Side-chain changes in a helical minibinder against a MarR family regulator

The target is a MarR family DNA-binding transcriptional regulator from Nonomuraea: MADKELAELLHLVGRRLRHGYVARLVPLGLNPGQARALRVLADAEGPLRMVRLADELRIVPRSLTPVVDALEAAGLARREVDPANRRSTLVVITPRGRELSGRARDARRQAGEELFAVLAEAEREQLRGLLAQVDAQFR

The starting design is a minibinder of 68 residues: DDDDDEEEEEEEILALWDKVASELSKKVYKYLKSLGFSDEKAKKILRAFMTKLQEAFMALFAKKFMND

In silico complex, binder last:
Amino acid sequence: MADKELAELLHLVGRRLRHGYVARLVPLGLNPGQARALRVLADAEGPLRMVRLADELRIVPRSLTPVVDALEAAGLARREVDPANRRSTLVVITPRGRELSGRARDARRQAGEELFAVLAEAEREQLRGLLAQVDAQFR
Amino acid sequence: DDDDDEEEEEEEILALWDKVASELSKKVYKYLKSLGFSDEKAKKILRAFMTKLQEAFMALFAKKFMND
Repeated sequence: MADKELAELLHLVGRRLRHGYVARLVPLGLNPGQARALRVLADAEGPLRMVRLADELRIVPRSLTPVVDALEAAGLARREVDPANRRSTLVVITPRGRELSGRARDARRQAGEELFAVLAEAEREQLRGLLAQVDAQFR
Repeated sequence: DDDDDEEEEEEEILALWDKVASELSKKVYKYLKSLGFSDEKAKKILRAFMTKLQEAFMALFAKKFMND
């Protein structure tokens, strides 16, 4: 068996984490893009303008419209007219949307716990520390 | 890399689904209204329908692209 480089291993493990997460989103009726949008709305301290939400998600506003439509159709978010600017639309998370956002966060955590279960607790903590060290260089 | 191309295709398919679901929800809402349902009841029925449909789509998507 050929040894794999660290970067390749990280990519492959990351993909498996994503797959475990997506599998756990299935019973929630969410796709990853919708879950990301819901999380941004849940973390906001109030309504967000469509332009701001698109910026937070790093997508063009045109791509955001179908995502918000899907969330609204499922009762997870709603649109409001911005009273300060009628050309602007505000997006507001609903109580059901906030509940599902919490479940999606749990889904990601559970996917990680399952993925790394093969490692001992001390090994997981060492790995966490090393990854945090690398991540800190980009903050 | 083939993994990067696969992830791009997955994102495109998910984005396409959102667009298709958006258009479908508008047509279903209009149909429910034509049957005489109130706005509130039509939205409730639409929510239940679209939630189940997306759950089914995500199950198929996961089966196709994400070996359990």

The site on the target is mostly helical. It includes a basic patch around R15 and R18, a largely nonpolar stretch from V22 to P27, a loop from G29 to N31 followed by P32 and Q34, and a surface running from P66 to G75. The binder's first helix meets the arginines, N31, Q34, P66 and D69, while its second lies against V26, the loop, A73 and A74. All structures and binding outcomes described here are computed, and none comes from an experiment. Each mutant is built on the best design so far, called the baseline, and compared with it.

If the binder takes D to K at position 1, E to L at position 6, E to P at position 55 and A to L at position 59, the baseline is predicted to remain by far the better binder. The mutant cannot be placed reliably on the target. Leucine cannot keep the salt bridge from E6 to target R15, and proline may disrupt the second helix, but neither effect is tested alone.

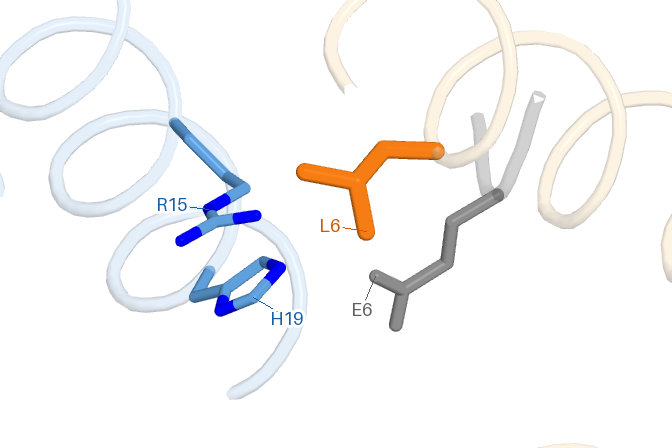
E to L at position 6, laid onto the earlier design's pose near target R15 and H19, with the old side chain gray, the new one orange and target residues blue. Each close-up shows one of several predicted models, with close polar atoms joined by dashes; the description keeps to bonds found in a majority of the models.

Introducing D to G at position 4 brings no appreciable shift in predicted binding. This loop residue only grazes target H11 in either form, so its side chain seems to contribute little. The baseline stands.

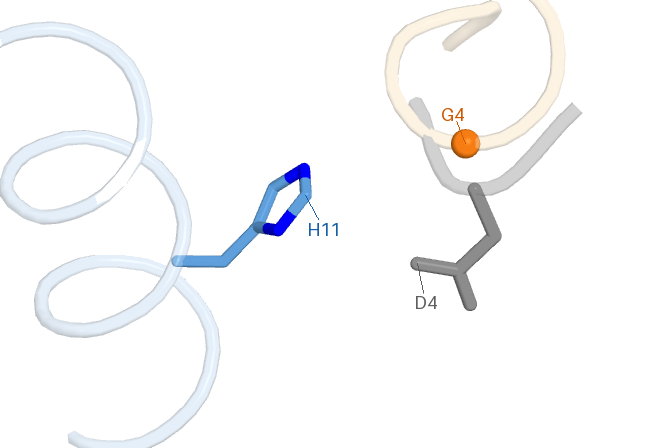
D to G at position 4, beside target H11.

The net result of A to W at position 59 is essentially unchanged predicted binding. Alanine on the second helix scarcely reaches target V26, whereas tryptophan rests against it, and binder D3 gains contact with target R15. The added contact brings no evident benefit, and alanine stays.

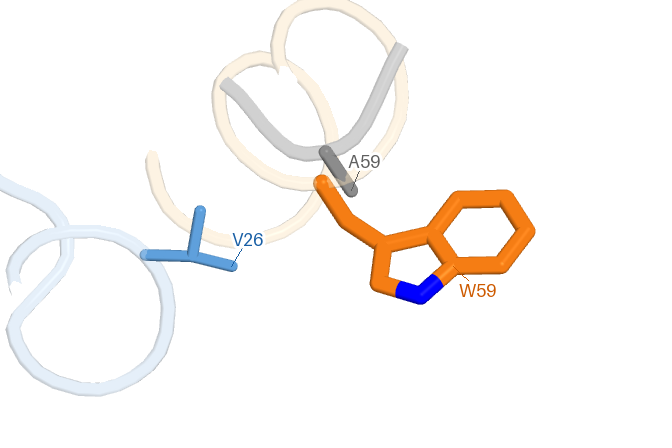
A to W at position 59, beside target V26.

If D to V at position 1, D to E at position 4, D to N at position 18 and K to Q at position 19 are combined, the mutant is expected to bind about as well as the baseline. The loop positions remain peripheral. On the first helix, N18 preserves the hydrogen bonds to target N31 and Q34, and positions 18 and 19 still touch target P66. Binder E7 gains contact with target R15, but no mutation is kept.

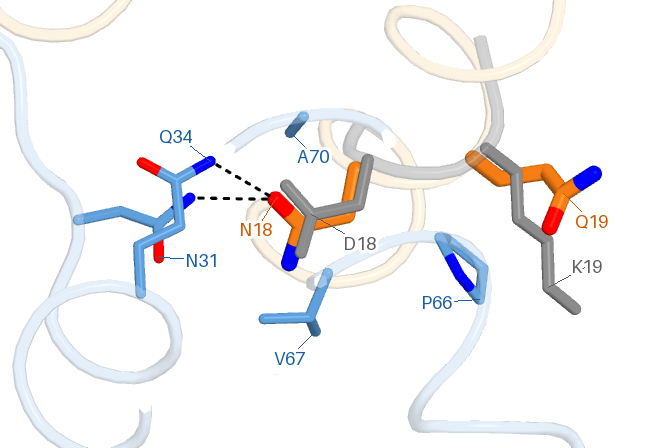
D to N at position 18 and K to Q at position 19, with target N31, Q34 and P66.

Introducing E to D at position 6 leaves modelled binding about where it was. The shorter acid still forms a salt bridge with target R15, which binder D3 now touches too. Side-chain length appears to matter little between these two acids, and E6 remains.

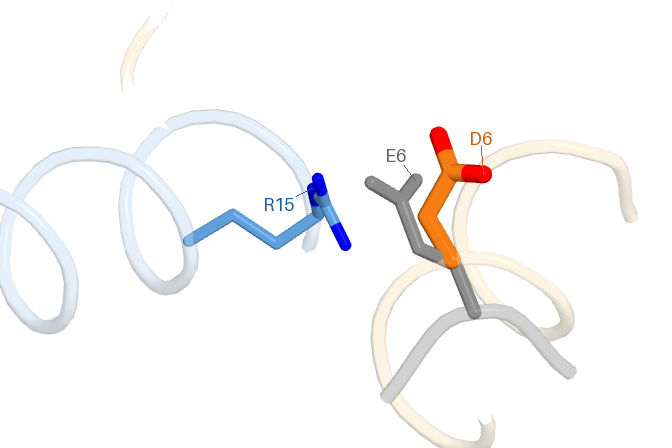
E to D at position 6, beside target R15.

The outcome of D to N at position 18 with R to A at position 47 is improved predicted binding. N18 retains the aspartate's contacts. On the second helix, R47 lay against target A74 and G75, whereas A47 touches A74 and forms a backbone-to-backbone hydrogen bond with target A73. Binder D3 also meets target R15. The smaller residue may let the helix approach more closely, although the alanine is never tested alone. Both mutations enter the baseline.

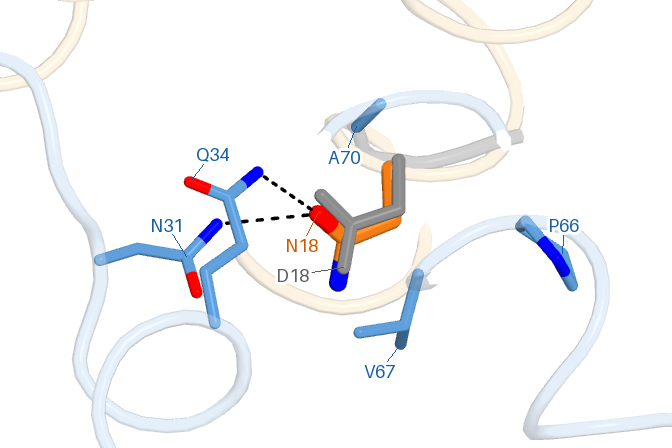
D to N at position 18, with target N31, Q34 and P66.

If A to V at position 59 is applied, the mutant roughly matches the baseline in predicted binding. Valine, like tryptophan, makes fuller contact with target V26 to no clear advantage, so alanine is again retained.

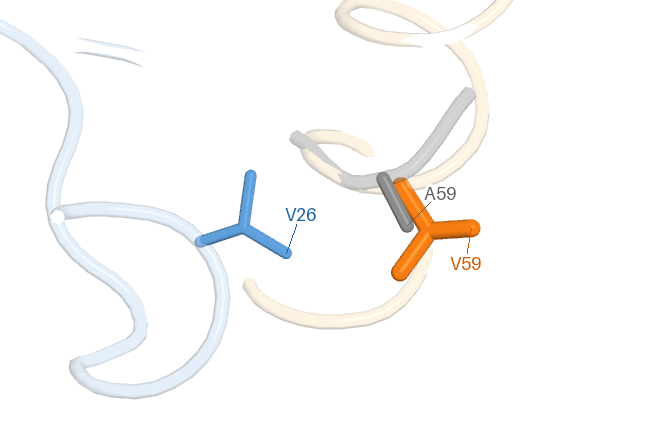
A to V at position 59, beside target V26.

Introducing Q to S at position 54 yields an improvement in computed binding. Glutamine on the second helix formed hydrogen bonds to target Q34 and the backbone of target G29. Serine simply sits against G29, and binder L14 loses contact with target P32. These losses do not explain the gain, though a short side chain may fit more easily against the loop. S54 is carried forward.

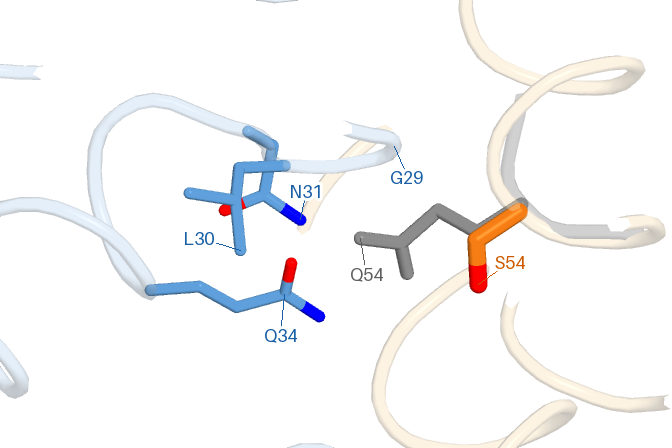
Q to S at position 54, with target G29, L30, N31 and Q34.

Taken together, L to F at position 14, A to I at position 47, S to R at position 54 and F to I at position 65 give far poorer predicted binding. No dependable complex emerges, and the baseline is kept. Enlarging both A47 and S54 plausibly crowds target A74 and G29, but the changes near target N31 and H19, at positions 14 and 65 respectively, could also contribute.

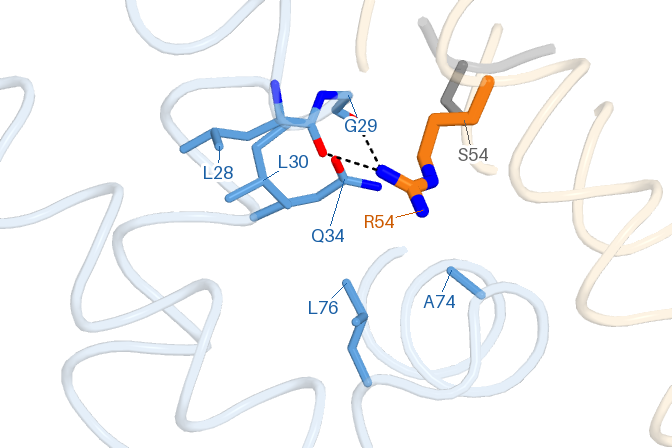
S to R at position 54, with target G29, L30, Q34 and A74.

If the binder receives D to F at position 3, E to R at position 10, K to V at position 26 and F to I at position 61, the baseline is expected to bind much better, and it stays. Binder D3, E10 and K26 formed salt bridges with target R15, R18 and D69 respectively, and F61 touched target V22. The mutant's placement is uncertain, perhaps because these complementary charges are removed or reversed all at once.

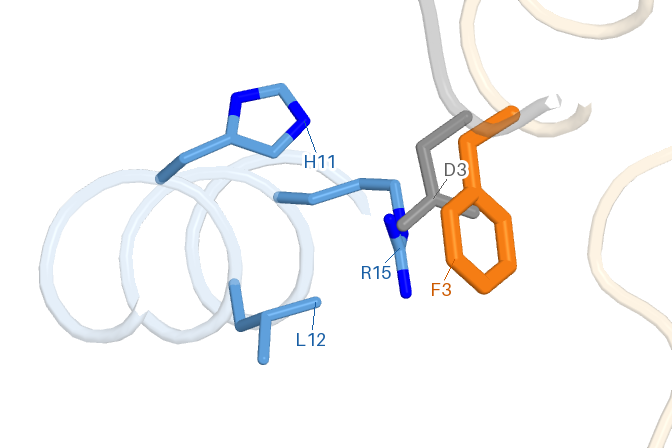
D to F at position 3, with target H11, L12 and R15.

Introducing A to F at position 47 produces a decline in predicted binding. The ring spreads over target A73, A74 and G75, but the backbone hydrogen bond disappears. Binder L46 loses contact with target A73, while binder S25 gains it and M58 reaches target G29. The result supports a preference for a small side chain here, and A47 stays.

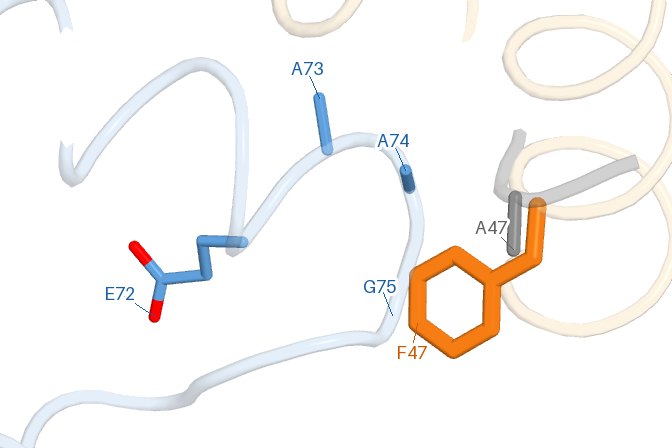
A to F at position 47, with target A73, A74 and G75.

The net effect of E to Q at position 55 is better modelled binding. This second-helix residue still lies against target P27 and G29, and now adds a hydrogen bond to the P27 backbone. An amide can donate to a backbone carbonyl where a charged carboxylate cannot, which probably explains the gain. Q55 joins the baseline.

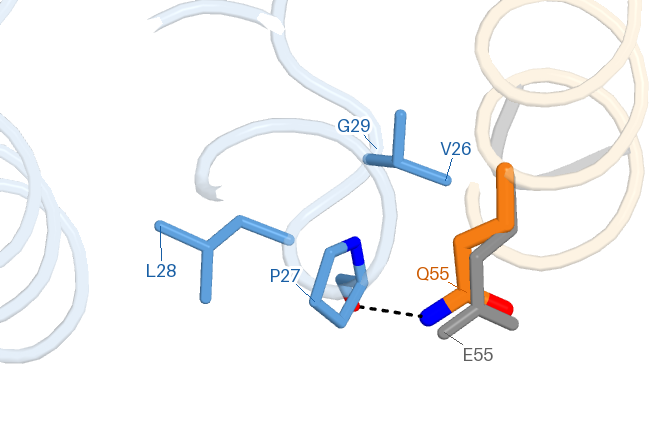
E to Q at position 55, with target V26, P27, L28 and G29.

If N to T at position 18, S to W at position 22, K to N at position 26 and Q to I at position 55 are made together, predicted binding falls far below the baseline, which is retained. The mutant has no trustworthy bound arrangement. Every replaced residue made polar contacts: N18 with target N31 and Q34, S22 and K26 with target D69, and Q55 with target P27. Disturbing these while adding a bulky tryptophan is a likely cause, though the individual effects are unresolved.

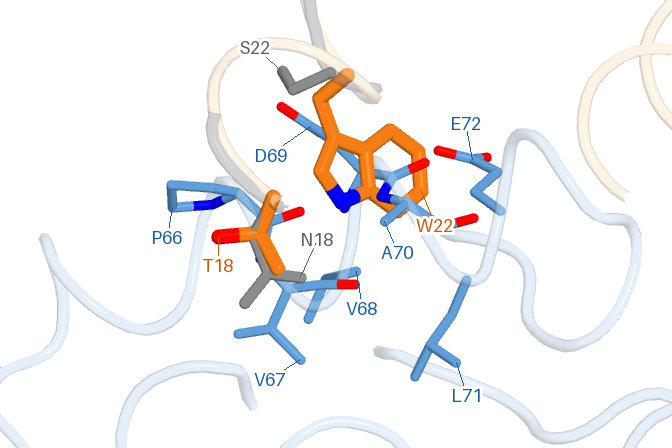
S to W at position 22 and N to T at position 18, laid onto the earlier design's pose near target P66, D69 and A70.

Introducing E to D at position 7 causes no real change in expected binding. The first-helix acid keeps its salt bridge with target R15, and both it and binder D4 gain hydrogen bonds to target H11. Such bonds may be worth little where water competes for them, and E7 is kept.

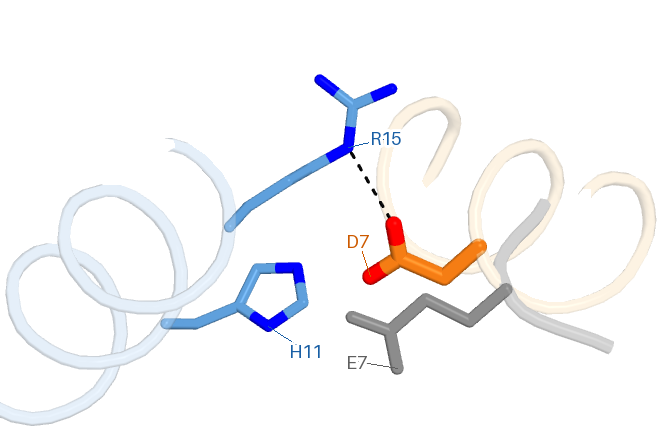
E to D at position 7, with target H11 and R15.

The result of E to Q at position 7 with M to Q at position 58 is poorer predicted binding. Salt bridges from binder E7 to target R15 and from binder E11 to target R18 are lost. Q58 keeps methionine's contacts with target V26, L30 and N31, adding contact with G29 and a hydrogen bond to the L30 backbone. Either the lost charge or a polar amide on a largely nonpolar surface could be responsible, and neither mutation is adopted.

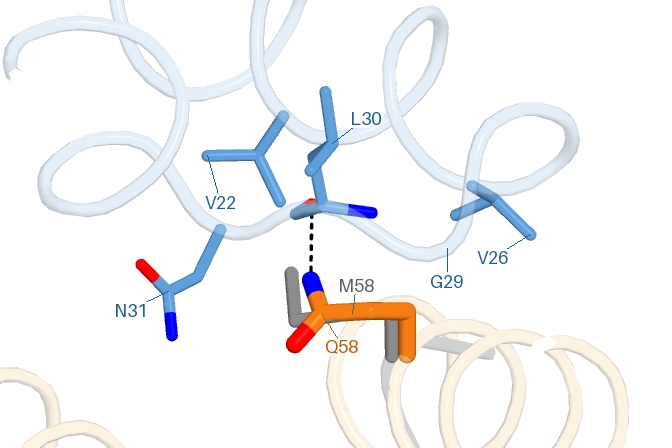
M to Q at position 58, with target V26, G29, L30 and N31.

If K to E at position 44 is made, mutant and baseline are predicted to bind about equally. Neither residue at this second-helix position has a lasting contact with the target, which may be why the charge reversal is tolerated. Binder S22 loses contact with target P66 at no apparent cost, and the baseline is unchanged.

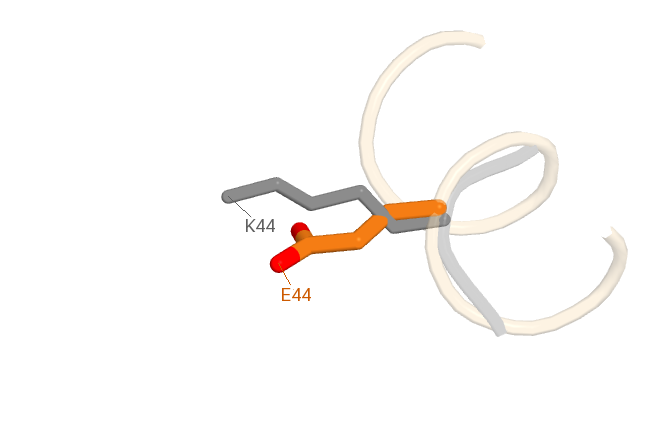
K to E at position 44, with no target residue near enough to be drawn.

Introducing L to R at position 14 and A to L at position 47 leads to a steep decline in computed binding, with no convincing bound structure. Arginine puts a charge where leucine lay against target N31, near the already positive target R18, and L47 adds bulk where alanine met target A74. Either could be harmful, and both are discarded.

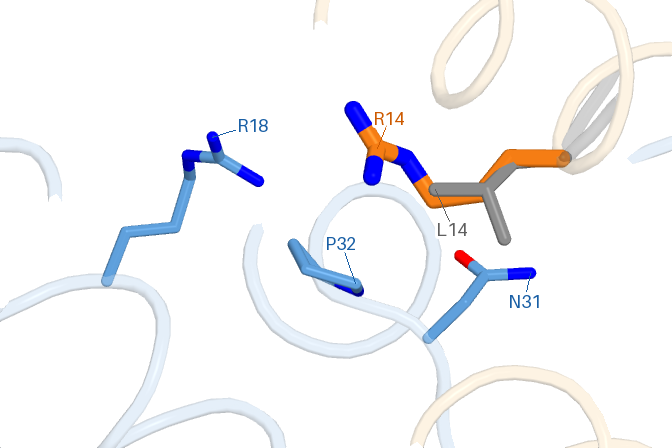
L to R at position 14, with target R18, N31 and P32.

The combined effect of E to R at position 12, L to F at position 14, K to I at position 19 and A to V at position 62 is improved predicted binding. R12, like the glutamate before it, makes no persistent contact. F14 reaches target P32 as well as N31, and I19 keeps lysine's contact with target P66. V62 settles against target V22, A23 and V26, a patch that alanine only brushed. Binder E7 moves its salt bridge from target R15 to R18, binder E10 now also rests against R18, and binder F61 leaves target V22. Fuller nonpolar packing is a plausible explanation, though no single mutation can be credited. All four are kept.

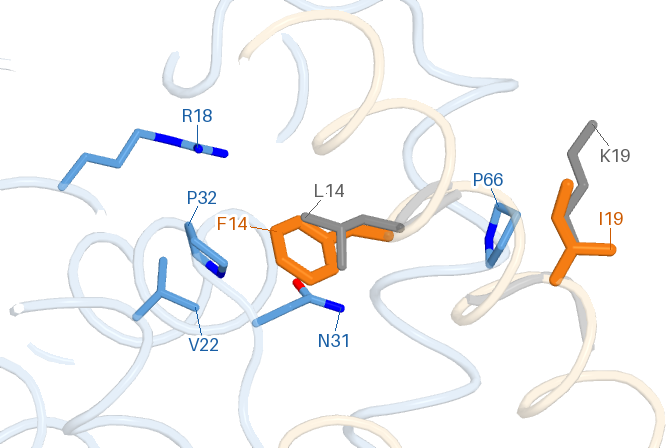
L to F at position 14 and K to I at position 19, with target N31, P32 and P66.

This mutant is the best design overall, with a confidently modelled interface and far better predicted binding than the starting design. It carries R12, F14, N18, I19, A47, S54, Q55 and V62.

Its sequence is: DDDDDEEEEEERIFALWNIVASELSKKVYKYLKSLGFSDEKAKKILAAFMTKLSQAFMALFVKKFMND

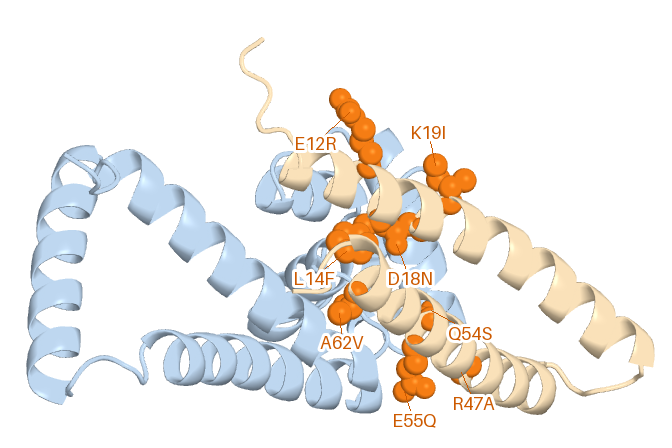
The final complex, with the target pale blue, the binder pale orange and side chains that differ from the start as orange spheres.

The predictions favor a first helix that complements the target's charged and polar groups. Acids at binder positions 6, 7, 10 and 11 face target R15, R18 and R36, with aspartate serving about as well as glutamate at 6 and 7. Position 18 supplies hydrogen bonds to target N31 and Q34, while binder S22 and K26 engage target D69. Nonpolar residues at 14 and 19 appear to suit target P32 and P66, although that evidence comes from combined mutations.

On the second helix, the predictions favor small residues at 47 and 54 and a hydrogen-bond donor at 55. Nonpolar side chains complete the surface, with binder L46 and M50 against target A73, and binder M58, V62 and the loop residue M66 along the stretch from target H19 to N31. Extra bulk at 59 offers no computed advantage. The changes to avoid are a large residue at 47 and, less certainly because they occur only in combinations, bulk at 22 or 54, proline at 55, arginine at 14, a polar residue at 58 and loss of the charges that pair with the target.